User: The target is the globin domain of the Oceanobacillus iheyensis flavohemoprotein: VLLDKKTTEIIKATVPVLKEHGEAITKHFYKILLENNPELKNVFNQTNQRKGAQSKALANTVYAAAANIEKLEEILPHVKQIAHKHVSLNIKPEQYPIVGKYLLIAIKEVLGDAATDEIIEAWEKAYFVIADIFISVEK

The starting binder is this nanobody: QLQLVESGGGLVQAGGSLRLSCTASGSTYPMGWFRQGPGKEREFVAVIYRFGGSTYYVDSVKGRFTISRDNAKNTLYLQMNSLKSEDTAVYYCAAIRLLEEGGYYWGKGTRVTVSS

Structure prediction before any mutation:
Amino acid sequence: VLLDKKTTEIIKATVPVLKEHGEAITKHFYKILLENNPELKNVFNQTNQRKGAQSKALANTVYAAAANIEKLEEILPHVKQIAHKHVSLNIKPEQYPIVGKYLLIAIKEVLGDAATDEIIEAWEKAYFVIADIFISVEK
Amino acid sequence: QLQLVESGGGLVQAGGSLRLSCTASGSTYPMGWFRQGPGKEREFVAVIYRFGGSTYYVDSVKGRFTISRDNAKNTLYLQMNSLKSEDTAVYYCAAIRLLEEGGYYWGKGTRVTVSS
């Protein structure tokens, strides 16, 4: 059991809102991540980061995996294929909490009052499940 | 709220082994170990994720340390083998939270001294 029922329901209810604001969230995420962690510029290779494509792809993968968390085992080949592409990103396992921190901050800051503590905690849990999968398939 | 209690520290000869435990009342998040050597900043040692069981170690301990987790007992372990004097440190159990100040809830630490 990857996530409890309440967390899964919150995720499913909020994915449409995150996707609606997806460009704003991704843009803000990329900005604050690299401002606070400039060493990660090597991870987000300049050719792949033209117009923020790499960080946008990562965020959208997180949203898609989270939206399908109940059926994760059924869609695992698609998740593995997407995660396989991210192997070329050279994200170290210890960097996933850093990436997750700034993704959650970006969600919270873009959504404002709509991002209740309960919603943010649900996405934190989902992020850790997805990060676990990324780490496992990258080796 | 979250209460982390480490145990198992002590004095051990170089080349020896030691097993640390951490009781983590109510933790549902990834758990890890950090350490702080004399005059040094706290550094990452190992992490274990709750669901997939993914682990990661700092390079200096790979092959020597093993992190494990018993979710039924809410207990985190660090098996430390082939200990070296540079492993001397206070070891901290941590629960990983993304938006907490510092990113972690910390235990009080347990001291490990490796004598030559």
């Amino acid at each position: 059991v990857l996530l409890d029922k309440k967390t899964t329901e919150i995720i499913k209810a909020t994915v449409p809102v995150l996707k609606e604001h997806g460009e704003a969230i991704t843009k803000h995420f990329y900005k604050i991540l690299l401002e606070n962690n400039p060493e990660l510029k090597n991870v987000f290779n300049q050719t792949n980061q033209r117009k923020g494509a790499q960080s946008k792809a990562l965020a959208n993968t997180v949203y898609a995996a989270a939206a399908n968390i109940e059926k994760l085992e059924e869609i695992l080949p698609h998740v593995k294929q997407i995660a396989h592409k991210h192997v070329s990103l050279n994200i170290k396992p210890e960097q996933y909490p850093i990436v997750g921190k700034y993704l959650l901050i970006a969600i919270k800051e873009v959504l404002g009052d709509a991002a209740t503590d309960e919603i943010i905690e649900a996405w934190e849990k989902a992020y850790f499940v997805i990060a676990d999968i990324f780490i496992s398939v990258e080796k | 709220q979250l209460q982390l209690v480490e145990s198992g520290g002590g004095l051990v000869q170089a080349g020896g082994s030691l097993r640390l435990s951490c009781t983590a009342s109510g933790s549902t998040y990834p758990m890890g170990w950090f350490r702080q050597g004399p005059g040094k900043e706290r550094e990452f040692v190992a992490v274990i994720y709750r669901f997939g069981g993914s682990t990661y170690y700092v390079d200096s301990v790979k092959g020597r340390f093993t992190i494990s987790r018993d979710n039924a007992k809410n207990t985190l372990y660090l098996q430390m083998n082939s200990l070296k004097s540079e492993d001397t440190a206070v070891y901290y159990c941590a629960a990983i939270r993304l938006l907490e100040e510092g990113g972690y809830y910390w235990g009080k630490g347990t001291r490990v001294t490796v004598s030559s």

Where does it sit?

Model: It lies across a mostly helical surface. Of its three binding loops, CDR1 rests against target Phe128, CDR2 reaches target Asp132 and Ile135, and CDR3 covers target Pro97, Lys101 and Glu124. Numbering is sequential along each chain and follows no antibody scheme. All structures here, and all verdicts on whether binding rises, falls or holds, are computed rather than measured.

User: What happens with binder Pro30 to Val, Phe51 to His and Tyr56 to His?

Model: This mutant is predicted to weaken binding, so the start remains the running best. The nanobody docks differently. Position 30 moves from target Phe128 to Pro97, position 51 leaves the nonpolar target Leu2 and Val129 for Glu121 and Lys125, and position 56 trades target Pro93 and Glu94 for Phe128, Asp132 and Ile135. With so much rearranged, no single substitution can be blamed.

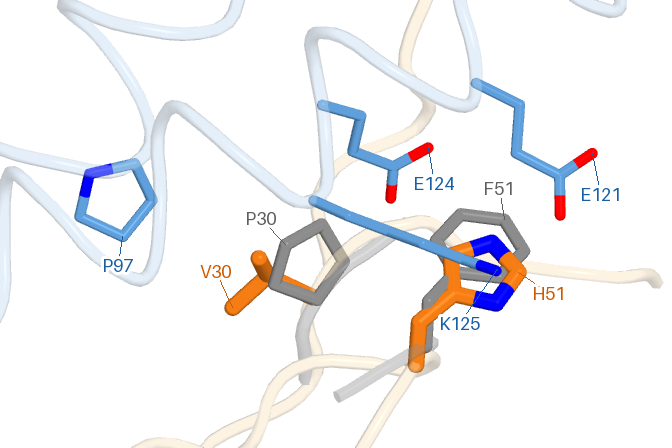
Phe51 to His and Pro30 to Val near target Pro97, Glu121 and Lys125, with the old binder overlaid on the new pose, old side chains gray, new ones orange and target residues blue. In every panel, a dashed line is a polar contact in that particular model; a bond that most other predictions lack is treated as absent in the text.

User: And Pro30 to Lys with Tyr49 to Lys?

Model: Binding is predicted to weaken. Pro30 lies against target Phe128, and Tyr49 against target Asp132 and Ile135, whereas neither lysine finds a lasting partner and the binder shifts. Flexible, charged chains probably replace those rings poorly.

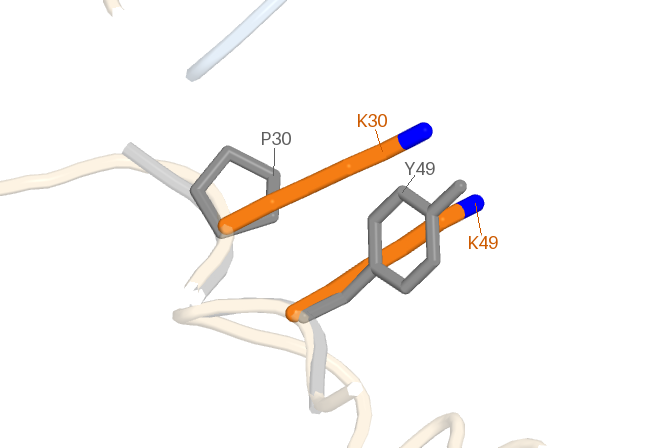
Tyr49 to Lys and Pro30 to Lys, with the old binder overlaid on the new pose and no target residue near enough to draw.

User: What about Tyr29 to Gly and Ile96 to Arg?

Model: The pair is predicted to weaken binding greatly. Tyr29 hydrogen-bonds to target Glu121 and covers Glu124, Lys125 and Phe128, while Ile96 in CDR3 also meets target Phe128. The mutant cannot be placed reliably, perhaps because it strips nonpolar cover from that ring.

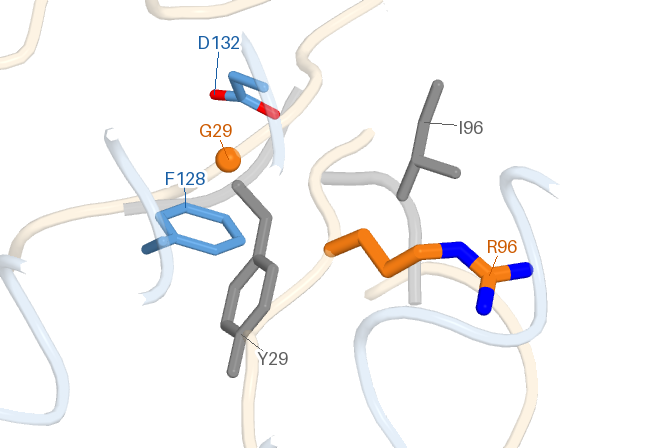
Tyr29 to Gly and Ile96 to Arg near target Phe128 and Asp132, with the old binder superimposed.

User: How do Gly52 to Leu, Ile96 to Phe and Gly102 to Asp fare?

Model: They are predicted to strengthen binding slightly, and all three enter the running best. Leu52 keeps glycine's backbone hydrogen bond to target Asp132 and adds packing against Asp132 and Ile133, a plausible source of the gain. Phe96 meets target Phe128 as isoleucine does, and position 102 has no stable contact either way.

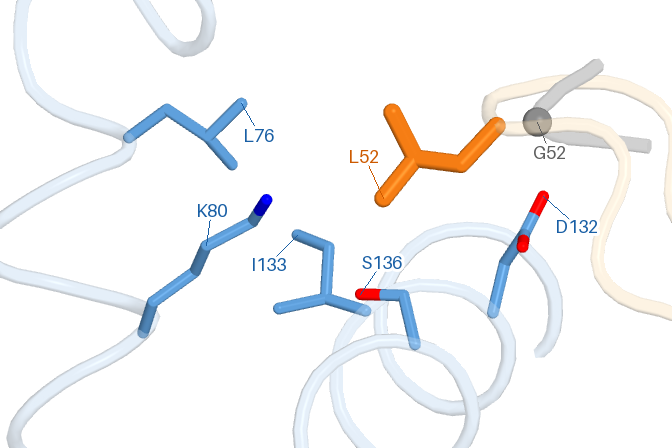
Gly52 to Leu beside target Asp132, Ile133 and Ser136.

User: What about Thr28 to Phe, Ser54 to Lys and Arg97 to Asn?

Model: These are predicted to weaken binding. Ser54 hydrogen-bonds to target Asp132, while Lys54 merely leans on it and approaches the like-charged target Lys80. Asn97 loses arginine's salt bridge to target Glu124, and Phe28 finds no partner where threonine grazes target Lys125. The binder shifts and its Tyr29 loses packing. A long cation may fit position 54 badly, though its effect is not isolated.

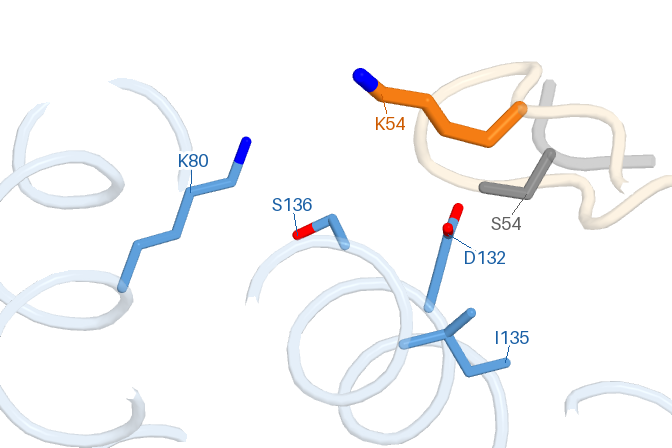
Ser54 to Lys among target Lys80, Asp132 and Ile135.

User: And Thr28 to Glu with Phe96 to Tyr?

Model: This mutant is predicted to strengthen binding and becomes the running best. Glu28 forms a salt bridge with target Lys125, although it also nears the negative target Asp4. Tyr96 keeps the contact with target Phe128 and extends to Pro97. Either substitution could account for the gain.

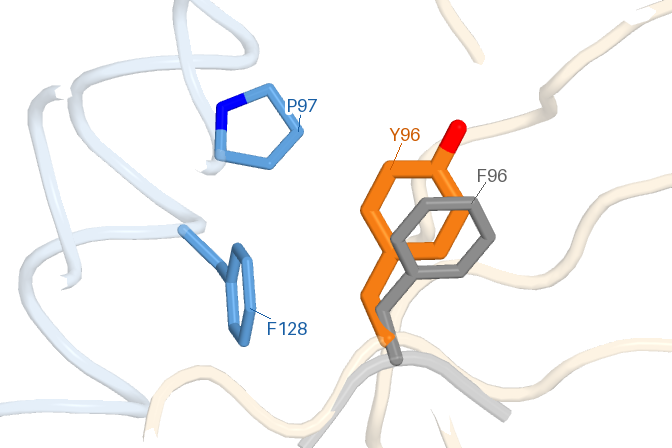
Phe96 to Tyr beside target Pro97 and Phe128.

User: What do Pro30 to Ala, Arg50 to Trp and Tyr96 to Phe do?

Model: They are predicted to weaken binding sharply. Their own contacts hardly explain it: Ala30 still meets target Phe128, Phe96 still meets target Pro97 and Phe128, and position 50 only brushes the surface. Elsewhere, binder Glu28 loses its salt bridge and binder Tyr29 its hydrogen bond to target Glu121, suggesting that CDR1 settles differently.

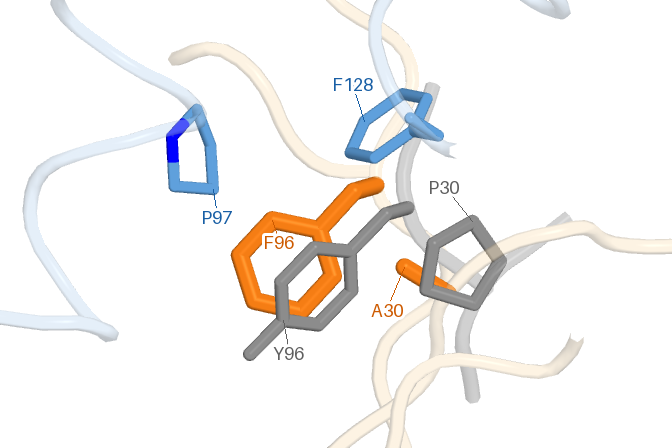
Tyr96 to Phe and Pro30 to Ala with target Pro97 and Phe128.

User: How about Glu28 to Thr, Tyr96 to Leu and Glu100 to Ala?

Model: Predicted binding is about unchanged, and the running best stays. Leu96 covers target Pro97 and Phe128 as tyrosine does, and position 100 has no lasting contact in either form. Thr28 gives up the salt bridge to target Lys125 but also ends the repulsion from target Asp4, so those effects may offset each other.

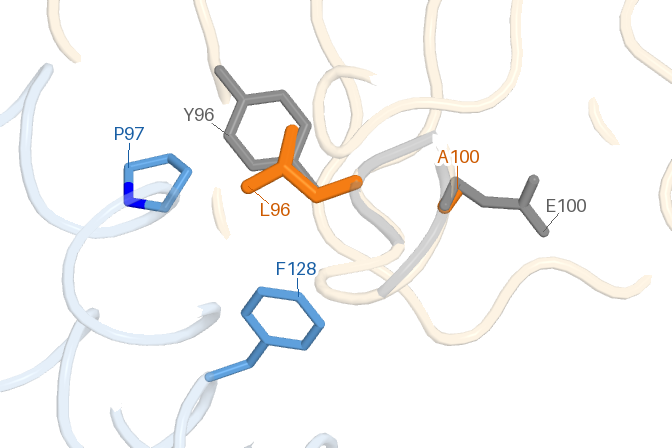
Tyr96 to Leu and Glu100 to Ala with target Pro97 and Phe128.

User: And Glu28 to Thr, Arg50 to Trp and Glu100 to Ala?

Model: Binding is predicted to hold roughly steady, and nothing is carried forward. Thr28 exchanges glutamate's charge interactions for contact with target Leu3. Trp50 rests on target Leu2, where arginine only skims target Asp132, and position 100 stays unengaged. Trp50 is tolerated here, so it seems unlikely to explain alone the earlier loss alongside Ala30 and Phe96.

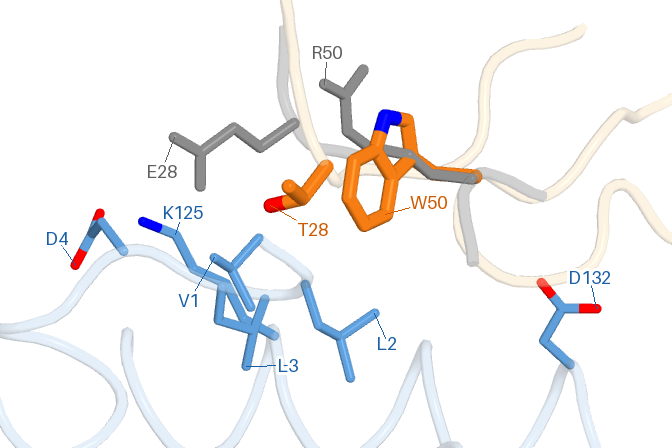
Glu28 to Thr and Arg50 to Trp near target Leu2, Leu3, Asp4 and Lys125.

User: What about Glu28 to Thr, Tyr49 to Phe and Tyr96 to Phe?

Model: This combination is predicted to weaken binding. Phe49 keeps target Asp132 and Ile135 but loses Phe128 and Ala131. Phe96 retains tyrosine's contacts, and Thr28 drops the salt bridge. Since Thr28 also appears in neutral mutants, suspicion falls on one or both missing hydroxyls.

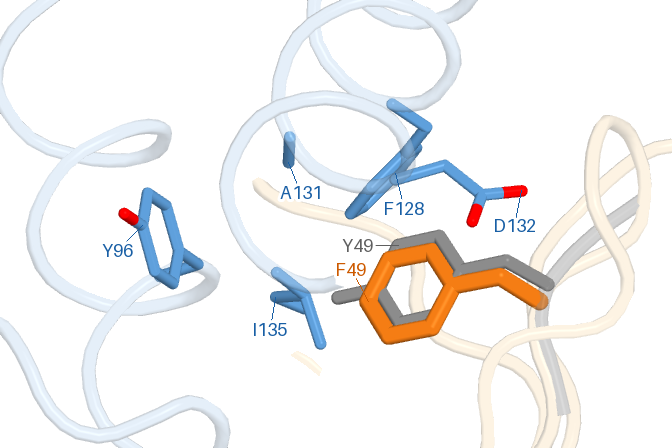
Tyr49 to Phe beside target Phe128, Ala131, Asp132 and Ile135.

User: What follows from Pro30 to Ala with Phe51 to Tyr?

Model: The prediction is that binding weakens. Ala30 still touches target Phe128. Tyr51 keeps target Leu2 and Val129 and the backbone bond to Asp132, but loses Leu72 and Ile133, so a hydroxyl may suit this nonpolar patch poorly. Binder Glu28 also loses its salt bridge, as in the earlier Ala30 mutant.

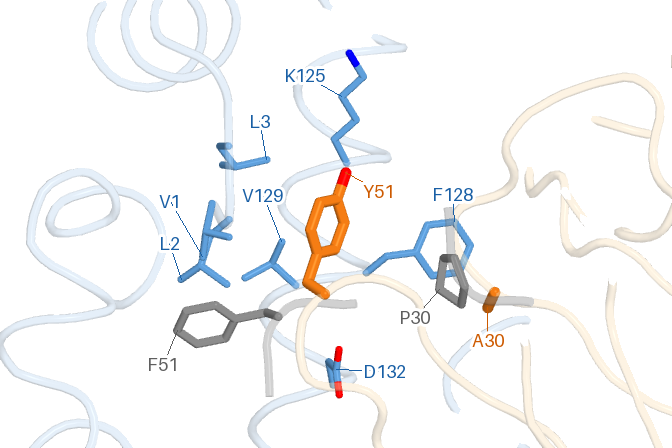
Phe51 to Tyr and Pro30 to Ala near target Leu2, Phe128 and Val129.

User: And Glu28 to Thr, Pro30 to Val and Arg97 to Ser?

Model: Together they are predicted to strengthen binding slightly, giving a new running best. Val30 reaches target Pro97 as well as Phe128, while Thr28 and Ser97 surrender the salt bridges to target Lys125 and Glu124. The binder shifts: its Tyr49 gains a hydrogen bond to the backbone of target Pro93, and its Phe51 leaves target Leu2 and Leu72 for Lys125. Val30 also occurs in the weaker-predicted histidine mutant, so any benefit may depend on its companions.

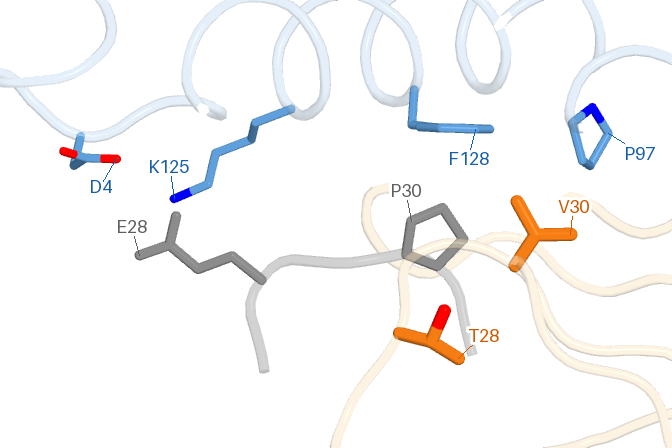
Pro30 to Val and Glu28 to Thr near target Pro97, Lys125 and Phe128.

User: How do Phe51 to Tyr, Tyr96 to Leu and Glu100 to Ala fare?

Model: Binding is predicted to weaken greatly, and no dependable docking emerges. In the running best, Phe51 covers target Lys125, Phe128 and Val129, Tyr96 now hydrogen-bonds to target Glu124, and the Glu100 backbone bonds to target Lys101. Leu96 and Ala100 are tolerated before the shift, so the shifted interface may be more demanding, or Tyr51 may be responsible.

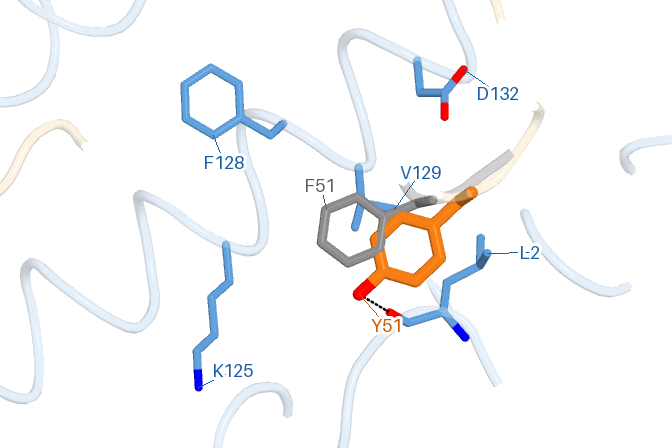
Phe51 to Tyr among target Lys125, Phe128, Val129 and Asp132.

User: What about Tyr96 to Arg and Tyr104 to Phe?

Model: This pair is predicted to weaken binding severely, leaving the binder's placement uncertain. Arg96 puts a charge where a ring spans target Pro97, Glu124 and Phe128. Binder Tyr104 rests on target Pro97 and hydrogen-bonds to the backbone of target Glu94, a bond phenylalanine presumably cannot keep. Both Arg96 mutants fare badly, hinting that a nearby glutamate does not make up for lost packing.

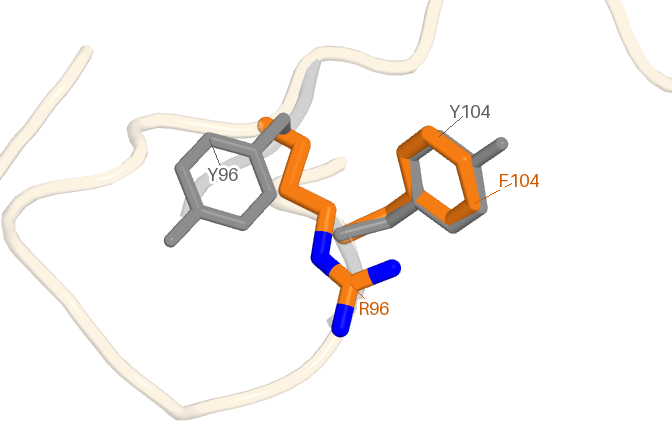
Tyr96 to Arg and Tyr104 to Phe, with the old binder superimposed and no target residue within drawing range.

User: And Leu52 to Thr, Tyr96 to Gln and Glu101 to Tyr?

Model: They are predicted to weaken binding greatly, with no trustworthy complex to inspect. Leu52 lies against target Leu2, Asp132 and Ile133, and Tyr96 against target Pro97 and Phe128, so smaller polar replacements probably cover less. Binder Glu101 bonds to target Lys101 through its backbone, which leaves the effect of Tyr101 unclear.

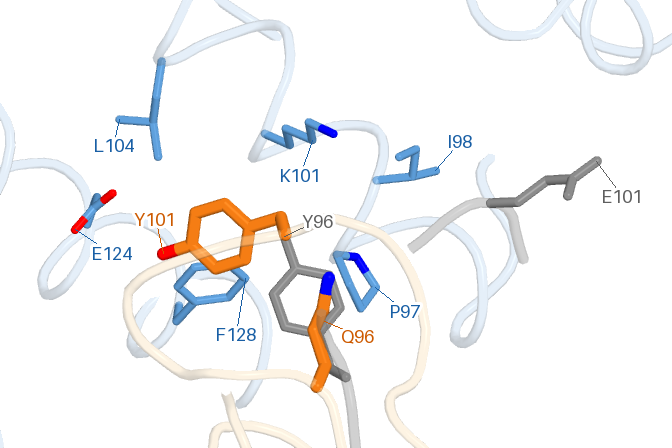
Glu101 to Tyr and Tyr96 to Gln near target Pro97, Lys101, Glu124 and Phe128, with the old binder superimposed.

User: What do Tyr29 to Gly, Val30 to Ala and Tyr96 to Phe do?

Model: This mutant is predicted to weaken binding. Gly29 only grazes target Phe128, where tyrosine covers Glu124, Lys125 and Phe128. Ala30 no longer reaches target Pro97. Phe96 keeps its packing and adds target Lys101, but loses the hydrogen bond to target Glu124. Each loss could contribute.

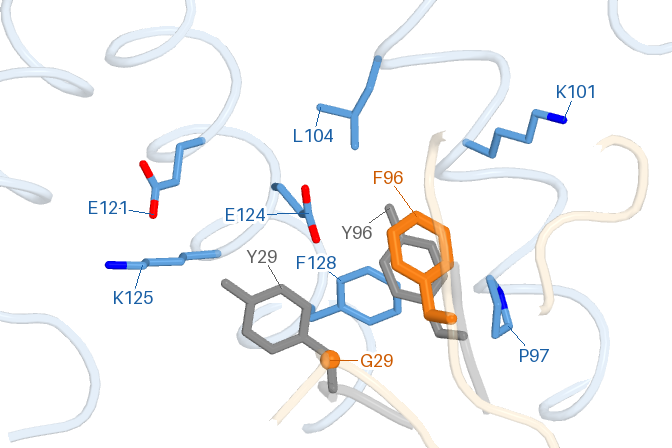
Tyr96 to Phe and Tyr29 to Gly near target Pro97, Glu124, Lys125 and Phe128.

User: How about Leu52 to Asn, Tyr56 to Ile and Leu98 to Glu?

Model: Predicted binding weakens sharply, and the new contacts cannot be assigned. In the running best, Leu52 meets target Leu2 and Ile133, Tyr56 meets target Pro93, and Leu98 meets target Lys101 and Leu104. Replacing both leucines with polar residues likely costs hydrophobic contact, even though glutamate could in principle pair with that lysine.

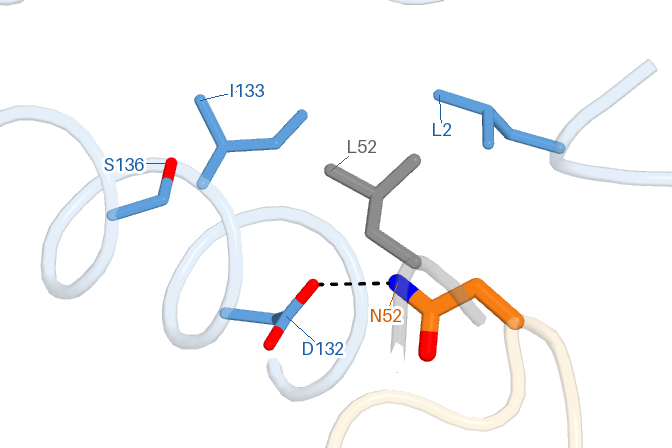
Leu52 to Asn beside target Leu2, Asp132 and Ile133.

User: And Tyr29 to Arg, Tyr96 to Ile and Glu101 to Tyr?

Model: These are predicted to weaken binding greatly, and no reliable arrangement is found. Both tyrosines bordering target Glu124 and Phe128 disappear at once, along with the glutamate whose backbone bonds to target Lys101. The starting design accommodates Ile96, so the combined loss of rings is a likelier cause than isoleucine itself.

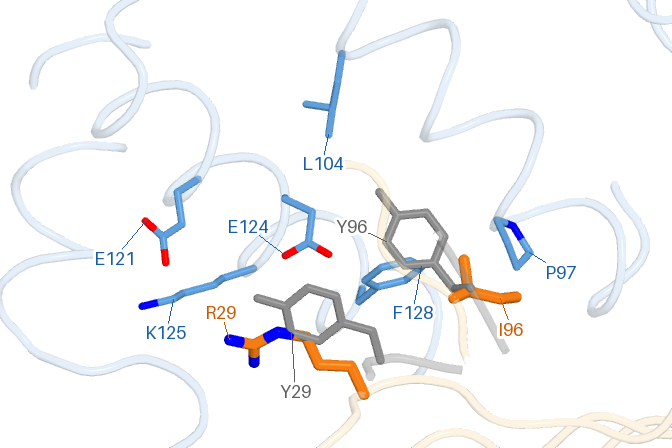
Tyr29 to Arg and Tyr96 to Ile near target Glu124, Lys125 and Phe128.

User: Which design is best overall?

Model: It carries Pro30 to Val, Gly52 to Leu, Ile96 to Tyr, Arg97 to Ser and Gly102 to Asp. Together these are predicted to strengthen binding greatly over the start, with a confidently modelled interface.

Its sequence is: QLQLVESGGGLVQAGGSLRLSCTASGSTYVMGWFRQGPGKEREFVAVIYRFLGSTYYVDSVKGRFTISRDNAKNTLYLQMNSLKSEDTAVYYCAAYSLLEEDGYYWGKGTRVTVSS

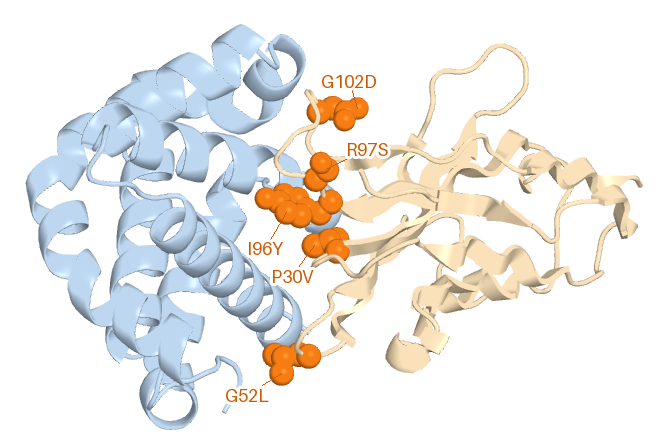
The whole final complex, with the target pale blue, the binder pale orange and side chains that differ from the start as orange spheres.

User: What does this target want from a binder?

Model: The predictions favor uncharged, largely aromatic cover around target Phe128 and Pro97. On the binder, that means tyrosine at 29, valine or proline at 30, phenylalanine at 51 and tyrosine at 96, which also hydrogen-bonds to target Glu124. They favor leucines at 52 and 98, against target Ile133 and Leu104 respectively. Hydrogen bonds complete the interface: a small serine at 54 and the CDR2 backbone engage target Asp132, while tyrosines at 49 and 104 reach the backbone of target Pro93 and Glu94. Salt bridges from binder positions 28 and 97 appear dispensable.

The predictions disfavor mutants with charges at binder positions 29, 30, 49, 54, 96 or 98, glycine at 29, alanine at 30, more polar residues at 51 or 52, or phenylalanine in place of the interface tyrosines. Because the substitutions come in groups, these preferences are inferences, and one tolerated in one pose needs checking again when the binder shifts.